The target is a DUF192 domain-containing protein from an unclassified Bartonella, and the sequence used here may be just one domain of it. The binder is a 124-residue nanobody (VHH).

Target sequence: MKTIFAAIVSFLMLSTNAMAQEAMRIPVDSAPISFLTASGAHNYSVEVAQKPQELEAGLMFRKDLPHDRAMLFVFAIQRDVMMWMKNTPLPLDMVFVDNNGKVVSLAYNTTPESTILISSGFPTRYVVELNAGEIDKMNLKQGDCVVHPAIAVKCVR

Starting nanobody: QVQLVESGGGLVQPGGSLRLSCAASGFTFSDTLVAWFRQAPGKEREGVSWLIVSYGTATYVDSVKDRFTISRHNANNTVYLQMNMLKPEDTAIYYCAAMEIYDGHAYPITYSYWGQGTQVTVSS

Predicted structure:
């Protein structure tokens, strides 16, 4: 009788893993995120991920993202950052940002569900994820500014 | 006490092959990112290849793609770097590094463990 209880617990853990594939939703922040480019400012509504579990979740399992929505990842210290697309069905653009709010690296049109690592290659404090194609739409370049209250230094062009 | 120990380096002629080993003690490669780095004289250390052990997913820099293969041998807690068609520009000290990974989307890269390095010299 008690052994049946242990087997049920093991089966439920497998079932909860399958049901735990729900996308994280962070309330949209009251401030937009702005990209300051040669062609001007481009604004997106933003979900801000700061807590470790939010950084872990990111856009995993997310099947919808408005074209004017971003996710801002805020890391505690500046260092190389790893991203991957495992459990991430949306193709994304990734913007890697240093302590000063400057773009240091860009990744375009990431492959959904890929387990290939996407390294920033440069010291990074923040990452911004967008729908694939948004970097091109903004004509965003390395050295451009990213501005939001969660980015401690206000970058100016 | 965790240690990574590289072996298999040496002198080889251009076009030759070497297989480097990274053996772990004090922990088991499981939910682990294992990386090979190299540092040539007068240059900064650079990443060469990465293996996500649990998924078997390998990544390479372009300069070694199709010549190098990273792999794991389950029975002996060892990761290998098979290096074929070696060139003089592959000459470097090769380092193994490892960090714990979890099934997450984003995290800072911090290799918790590094080996002492093994010299690879490619010269005619």
């Amino acid at each position: 009788m008690k052994t049946i209880f242990a087997a049920i617990v093991s089966f439920l853990m497998l079932s909860t893993n399958a049901m735990a594939q729900e996308a994280m939703r962070i309330p949209v922040d009251s401030a937009p995120i702005s990209f300051l480019t040669a062609s001007g400012a481009h604004n997106y509504s933003v979900e801000v991920a700061q807590k470790p579990q939010e950084l872990e979740a990111g856009l995993m399992f997310r099947k919808d993202l408005p074209h004017d929505r971003a996710m801002l990842f805020v890391f505690a210290i500046q260092r190389d950052v790893m991203m991957w697309m495992k459990n991430t069905p949306l193709p994304l653009d990734m913007v890697f940002v240093d302590n000063n709010g400057k773009v240091v690296s860009l990744a375009y049109n990431t492959t959904p569900e890929s387990t290939i690592l996407i390294s920033s290659g440069f010291p990074t404090r923040y990452v911004v994820e967008l729908n694939a194609g948004e970097i091109d739409k903004m004509n965003l370049k390395q050295g451009d500014c990213v501005v939001h209250p969660a980015i401690a230094v206000k970058c100016v062009r | 006490q965790v240690q990574l120990v590289e072996s298999g380096g040496g002198l080889v002629q251009p076009g030759g092959s070497l297989r480097l080993s990274c053996a772990a003690s004090g922990f088991t490669f499981s939910d682990t990112l294992v990386a090979w780095f190299r540092q040539a004289p007068g240059k900064e250390r650079e990443g060469v290849s990465w293996l996500i052990v649990s998924y078997g997913t390998a990544t390479y820099v372009d300069s070694v793609k199709d010549r190098f293969t990273i792999s794991r041998h389950n029975a002996n807690n060892t990761v290998y770097l098979q290096m074929n068609m070696l060139k003089p520009e592959d000459t470097a000290i090769y380092y193994c590094a490892a960090m714990e990974i979890y099934d997450g989307h984003a995290y800072p890269i911090t290799y918790s463990y590094w080996g002492q390095g093994t010299q690879v010299t490619v010269s005619s």

The site combines a short helical stretch (target Leu55 to Ala57), strand residues such as Phe73, Val81 to Met83 and Glu129, and loop residues such as Phe75, Arg79, Trp84, Lys86 and Thr115 to Leu117. The nanobody's CDR3 pairs backbone to backbone with target Asp80, Met82 and Trp84, while CDR2 sits against Trp84, Lys86 and Thr115 to Leu117. Numbering runs sequentially along each chain, not by an antibody scheme.

All structures and outcomes here are computed predictions, and no binding has been measured. Each step mutates the incumbent, the best design so far. Mutated residues always belong to the binder, and their contact partners to the target.

## Step 1: position 109

Leucine goes in place of Ile109, a CDR3 residue that pairs with the backbone of target Asp80 and packs on Asp80, Val81 and Met82. The predicted verdict is a gain, and this becomes the incumbent. Leucine gives up Val81 but adds a backbone hydrogen bond to Arg79. Moving the side-chain branch away from the backbone may let the loop settle better.

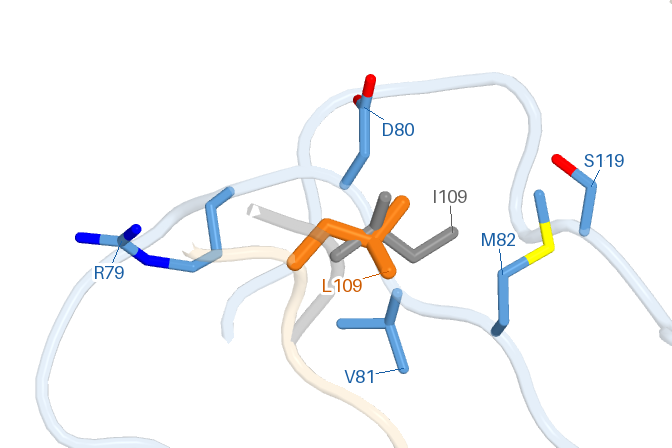
Leucine in place of Ile109 near target Arg79 to Met82, with the old side chain gray, the new one orange and target residues blue. Here and below, any dashes link polar atoms that lie close in one sampled model; only those that persist from model to model count as bonds in the text.

## Step 2: positions 107 to 109

This step puts glutamine in place of Tyr107, tyrosine in place of Pro108 and proline in place of Leu109. The old residues lie against target Met82 and Trp84, Phe75 and Arg79, and Asp80 and Met82, respectively. Against the incumbent, the result is predicted to be a poorer binder. The pose shifts, and although Tyr108 reaches target Leu55, Gln107 loses Trp84 and Pro109 loses the backbone hydrogen bonds to Arg79 and Asp80. Proline has no amide hydrogen to donate, which may contribute.

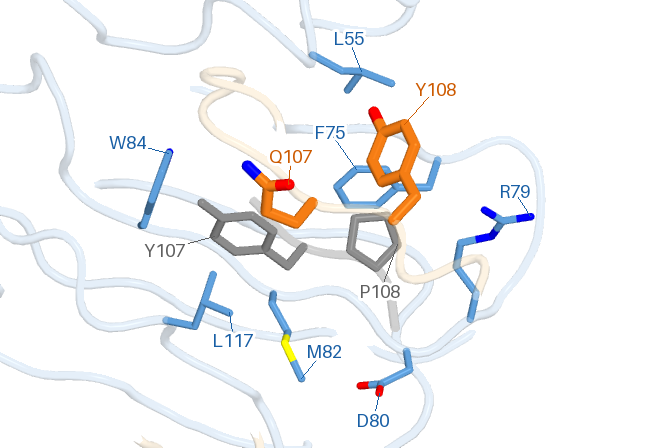
Glutamine in place of Tyr107 and tyrosine in place of Pro108, with target Leu55, Phe75, Met82 and Trp84.

## Step 3: positions 55, 102, 105 and 108

The mutations are aspartate in place of Tyr55, glycine in place of Tyr102, lysine in place of His105 and leucine in place of Pro108. Tyr55, in CDR2, rests on target Trp84 and Lys86, Tyr102 on Glu56, and Pro108 on Phase75's loop, touching Phe75 and Arg79. His105 sits among Met60, Phe73 and Thr88 and hydrogen-bonds to Glu129.

The model suggests that the set impairs binding. Lys105 forms a salt bridge with Glu129, but Asp55 and Gly102 hardly reach the target, and Leu108 trades Arg79 for Ile77. Losing the ring at 55 is one plausible cost.

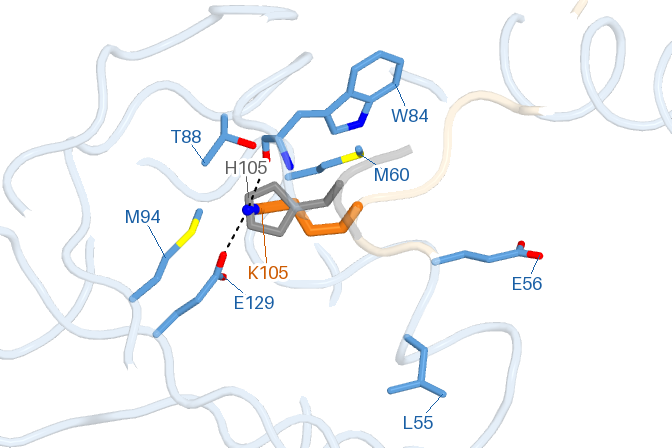
Lysine in place of His105, with target Glu56, Met60, Thr88 and Glu129.

## Step 4: position 106

Glycine goes in place of Ala106, whose methyl group packs on target Phe73, Phe75 and Met83. The computed verdict is a loss. Glycine only grazes Met82 and Met83, so it likely leaves a hydrophobic hollow empty while making the loop more flexible.

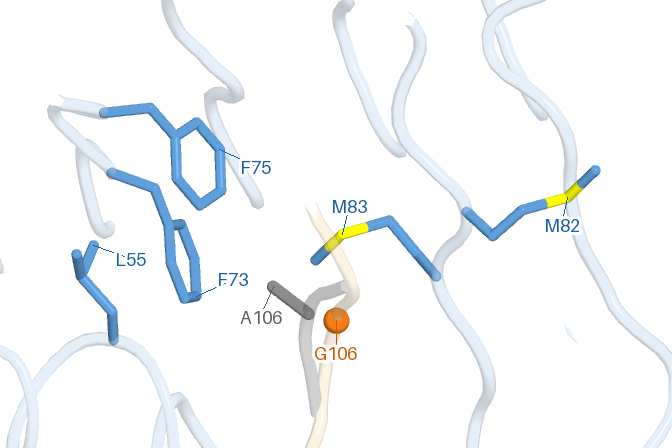
Glycine in place of Ala106, with target Phe73, Phe75 and Met83.

## Step 5: position 102

Lysine goes in place of Tyr102, which leans on target Glu56. Predicted binding is about unchanged, and the incumbent stays. Despite its opposite charge, lysine only brushes Glu56, suggesting that this position contributes little.

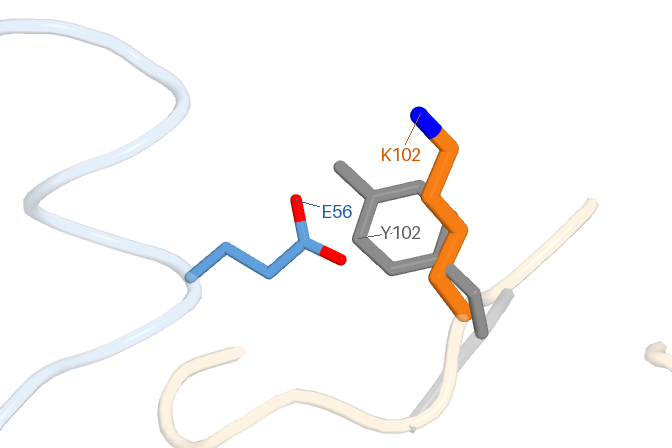
Lysine in place of Tyr102, with target Glu56.

## Step 6: positions 105, 106 and 108

This step puts phenylalanine in place of His105, leucine in place of Ala106 and threonine in place of Pro108. The old residues supply the hydrogen bond to target Glu129 and the packing on Phe73, Phe75 and Met83. Together the mutations are expected to impair binding severely, and no reliable pose emerges. Phenylalanine cannot hydrogen-bond to Glu129 and leucine may crowd the hollow, but neither is tested alone.

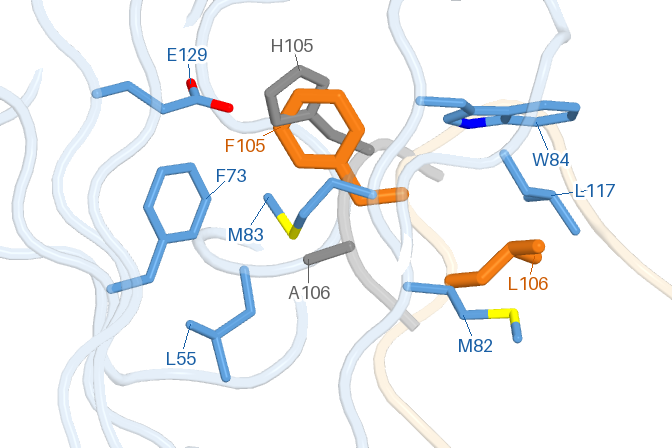
Phenylalanine in place of His105 and leucine in place of Ala106, with target Phe73, Met83 and Glu129.

## Step 7: position 59

Phenylalanine goes in place of Thr59, a CDR2 residue in faint contact with target Leu117. The predicted verdict is a loss. The ring packs on Leu117, while binder Thr57 stops packing on Thr115. Extra bulk may disturb CDR2, though the contacts explain little.

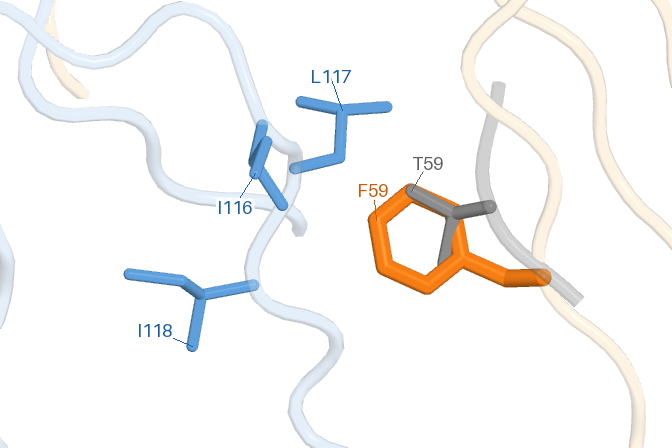
Phenylalanine in place of Thr59, with target Ile116, Leu117 and Ile118.

## Step 8: positions 108 to 110

The mutations are isoleucine in place of Pro108, phenylalanine in place of Leu109 and serine in place of Thr110. This stretch packs on target Phe75, Asp80 and Met82 and hydrogen-bonds to Arg79 and Asp80. The variant is predicted to bind less well than the incumbent. Its pose is too uncertain to reveal why.

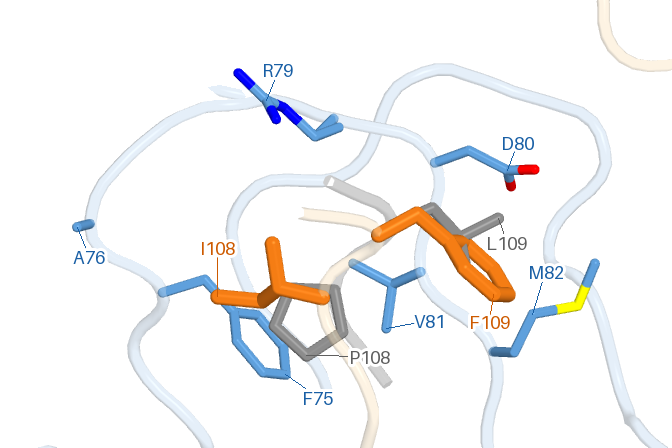
Isoleucine in place of Pro108 and phenylalanine in place of Leu109, with target Phe75 and Arg79 to Met82.

## Step 9: position 106

Arginine goes in place of Ala106, which faces target Phe73, Phe75 and Met83. In the model this badly impairs binding, and the nanobody cannot be placed with confidence. A long, charged side chain probably does not fit such a small nonpolar space.

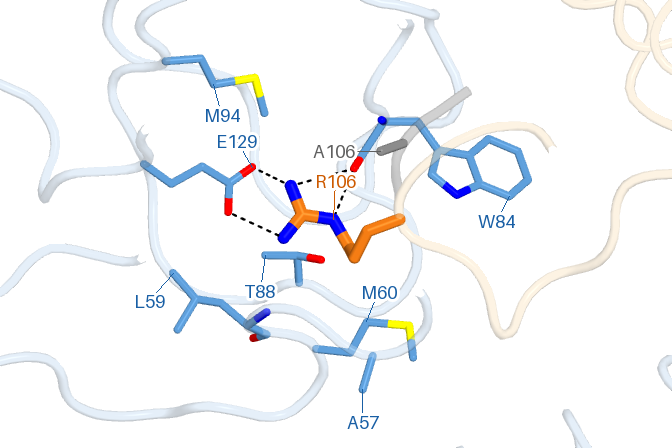
Arginine in place of Ala106, with target Met60, Trp84, Thr88 and Glu129.

## Step 10: positions 104, 105, 107 and 109

This step puts histidine in place of Gly104, tyrosine in place of His105, tryptophan in place of Tyr107 and glutamine in place of Leu109. Gly104 hydrogen-bonds to target Trp84 and His105 to Glu129, while Tyr107 covers Met82 and Trp84, and Leu109 lies on Asp80 and Met82.

The computed verdict is a loss. Yet His104 reaches Glu56, Tyr105 packs more widely and still bonds to Glu129, and Trp107 adds Leu117. The lost hydrogen bonds, from 105 to the Trp84 backbone and from 109 to Arg79, may outweigh that packing.

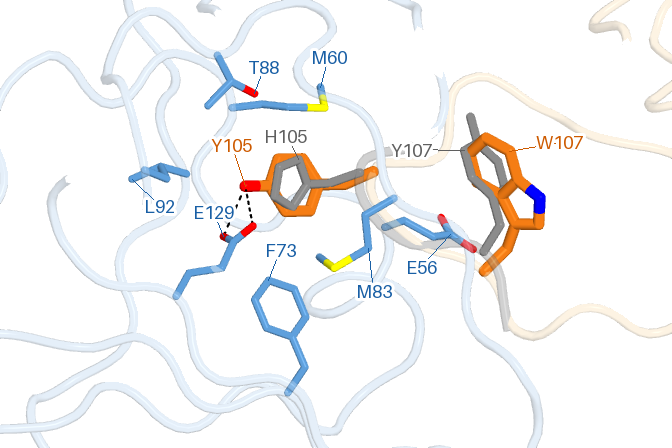
Tyrosine in place of His105 and tryptophan in place of Tyr107, with target Met60, Phe73, Met83 and Glu129.

## Step 11: positions 57, 105 and 106

The mutations are serine in place of Thr57, lysine in place of His105 and valine in place of Ala106. Thr57 hydrogen-bonds to target Thr115 and packs on it and Ile116. His105 bonds to Glu129, and Ala106 sits against Phe73, Phe75 and Met83.

The result is predicted to be a better binder and becomes the incumbent. Ser57 keeps the bond to the Thr115 backbone and now touches Leu117, Lys105 forms a salt bridge with Glu129, and Val106 keeps alanine's partners. Charge pairing and a fuller hollow may both help, although step 3 shows that Lys105 does not guarantee a gain.

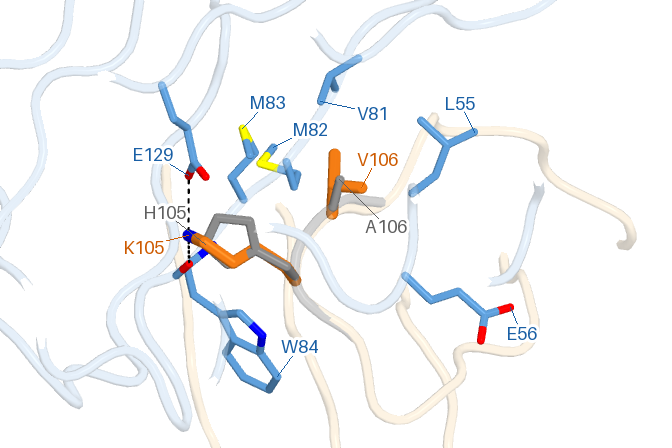
Lysine in place of His105 and valine in place of Ala106, with target Glu56, Met83, Trp84 and Glu129.

## Step 12: positions 33, 107 and 108

This step puts valine in place of Leu33, proline in place of Tyr107 and leucine in place of Pro108. Leu33, in CDR1, skims target Met82. Tyr107 pairs with the Met82 backbone and packs on Trp84, and Pro108 touches Phe75. The set is expected to impair binding greatly, and yields no dependable pose. Proline at 107 is a likely cause, since it would disrupt the backbone pairing.

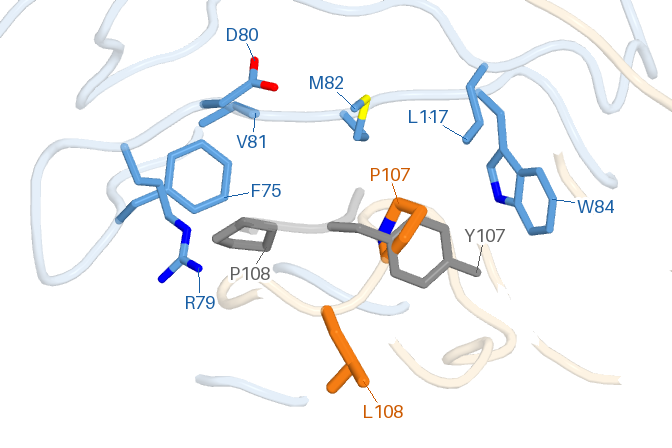
Proline in place of Tyr107 and leucine in place of Pro108, with target Phe75, Met82 and Trp84.

## Step 13: positions 105, 106, 108 and 109

The mutations are phenylalanine in place of Lys105, methionine in place of Val106, leucine in place of Pro108 and glutamine in place of Leu109. The old residues hold the salt bridge to target Glu129 and pack on Phe73, Phe75, Asp80, Met82 and Met83. The predicted verdict is a large loss, with the pose unresolved. As in step 6, a nonpolar ring at 105 accompanies a longer side chain at 106, and either could be responsible.

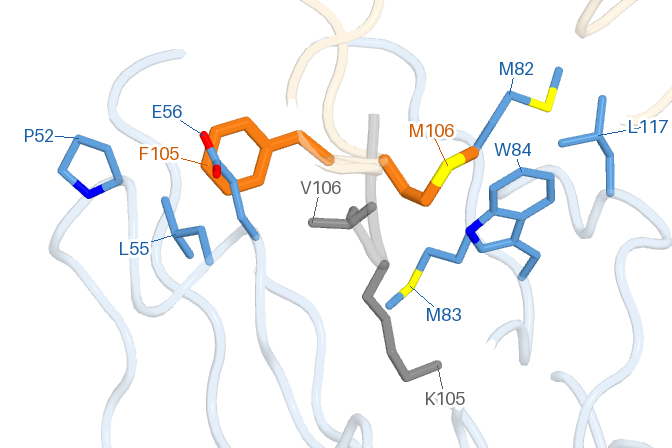
Phenylalanine in place of Lys105 and methionine in place of Val106, laid onto the earlier design's pose near target Leu55, Glu56, Met83 and Trp84.

## Step 14: positions 52, 102, 107 and 108

This step puts valine in place of Ile52, glycine in place of Tyr102, methionine in place of Tyr107 and tryptophan in place of Pro108. Ile52, in CDR2, packs on target Trp84 and Leu117. The other three touch Glu56, Trp84 and Phe75, respectively.

The variant is predicted to bind better than the incumbent and replaces it. Val52 keeps both partners, and Gly102 makes almost no contact. Met107 spans Met82, Trp84 and Leu117, while Trp108 covers Leu55, Phe75, Arg79 and Val81. Broader hydrophobic coverage is a plausible reason, though no mutation is isolated.

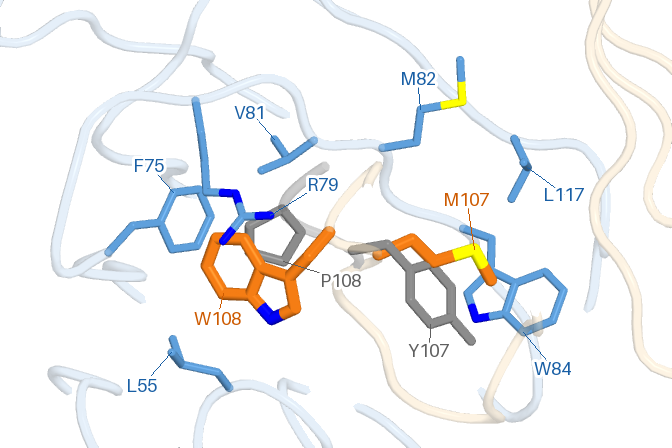
Methionine in place of Tyr107 and tryptophan in place of Pro108, with target Leu55, Phe75, Val81, Met82 and Trp84.

## Step 15: positions 32, 107 and 110

The mutations are tyrosine in place of Thr32, phenylalanine in place of Met107 and aspartate in place of Thr110. Thr32, in CDR1, has no lasting target contact. Met107 lies on target Met82, Trp84 and Leu117, and Thr110 hydrogen-bonds to Arg79.

The model suggests that the set improves binding, making it the incumbent. Tyr32 still has no steady partner, Phe107 keeps methionine's contacts, and Asp110 forms a salt bridge with Arg79. That charge pair and the more rigid ring may outweigh the loss of binder Leu109's backbone pairing with Asp80.

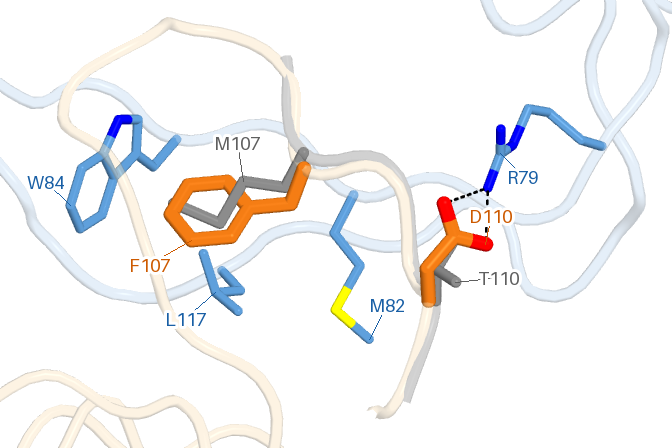
Phenylalanine in place of Met107 and aspartate in place of Thr110, with target Arg79, Met82, Trp84 and Leu117.

## Step 16: position 55

Arginine goes in place of Tyr55, which packs on target Trp84 and Thr115 and hydrogen-bonds to Lys86. The computed verdict is a large loss. Arginine keeps only Thr115 and brings a positive charge close to Lys86. Repulsion and the lost Trp84 packing probably both matter, since aspartate in step 3 also leaves Trp84 behind.

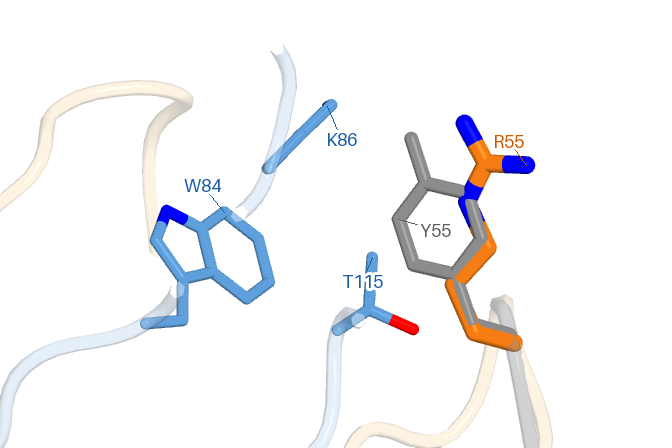
Arginine in place of Tyr55, with target Trp84, Lys86 and Thr115.

## Step 17: positions 59, 102, 103 and 105

This step puts leucine in place of Thr59, tyrosine in place of Gly102, phenylalanine in place of Asp103 and arginine in place of Lys105. Thr59 hydrogen-bonds to the backbone of target Leu117, and Gly102 grazes Trp84. Asp103 and Lys105 form salt bridges with Lys86 and Glu129, respectively.

Against the incumbent, the result is predicted to be a far poorer binder. Arg105 keeps the Glu129 bridge, but Tyr102 and Phe103 scarcely meet Glu56, and Leu59 exchanges its hydrogen bond for packing on Met82, Leu117 and Ser119. Losing the Lys86 bridge is a likely cost, alongside the added bulk at 59.

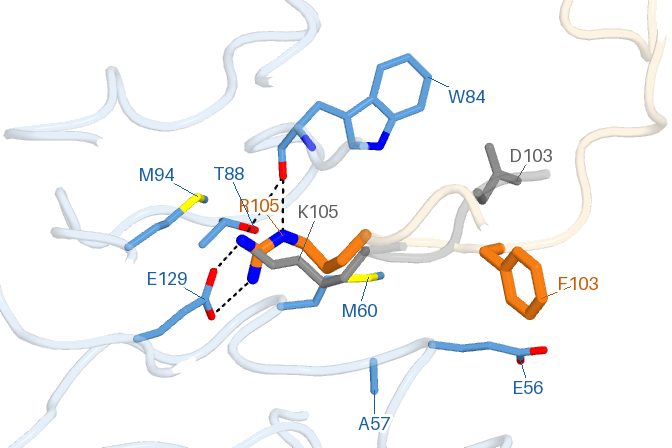
Arginine in place of Lys105 and phenylalanine in place of Asp103, with target Glu56, Met60, Thr88 and Glu129.

## What the predictions favor

The best design overall comes from step 15 and carries the mutations of steps 1, 11, 14 and 15. It is predicted to bind far better than the starting nanobody, with a confidently modelled interface.

Final nanobody: QVQLVESGGGLVQPGGSLRLSCAASGFTFSDYLVAWFRQAPGKEREGVSWLVVSYGSATYVDSVKDRFTISRHNANNTVYLQMNMLKPEDTAIYYCAAMEIGDGKVFWLDYSYWGQGTQVTVSS

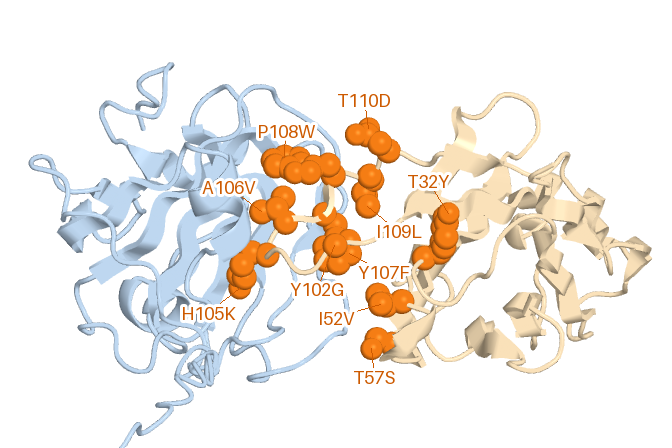
The whole final complex, with the target pale blue, the binder pale orange and side chains that differ from the start as orange spheres.

The predictions favor a CDR3 that pairs with the target backbone at Glu56, Met82 and Trp84 and presents complementary charges: Asp103 for target Lys86, Lys105 for Glu129 and Asp110 for Arg79. Between these, they favor a compact hydrophobe such as valine at 106, phenylalanine at 107 over Met82, Trp84 and Leu117, tryptophan at 108 over Leu55 and Phe75, and leucine at 109. In CDR2, they favor Tyr55 against target Trp84 and Lys86, with small hydroxyl side chains at 57 and 59. Position 102 appears tolerant.

The clearest things to avoid are glycine or arginine at 106, arginine at 55 and phenylalanine at 59, each tested alone. Combined mutations also argue, less firmly, against aromatic replacements at 103 or 105, long side chains at 106 and proline at 107 or 109. Added packing does not by itself promise better predicted binding here, especially when it displaces a hydrogen bond or salt bridge.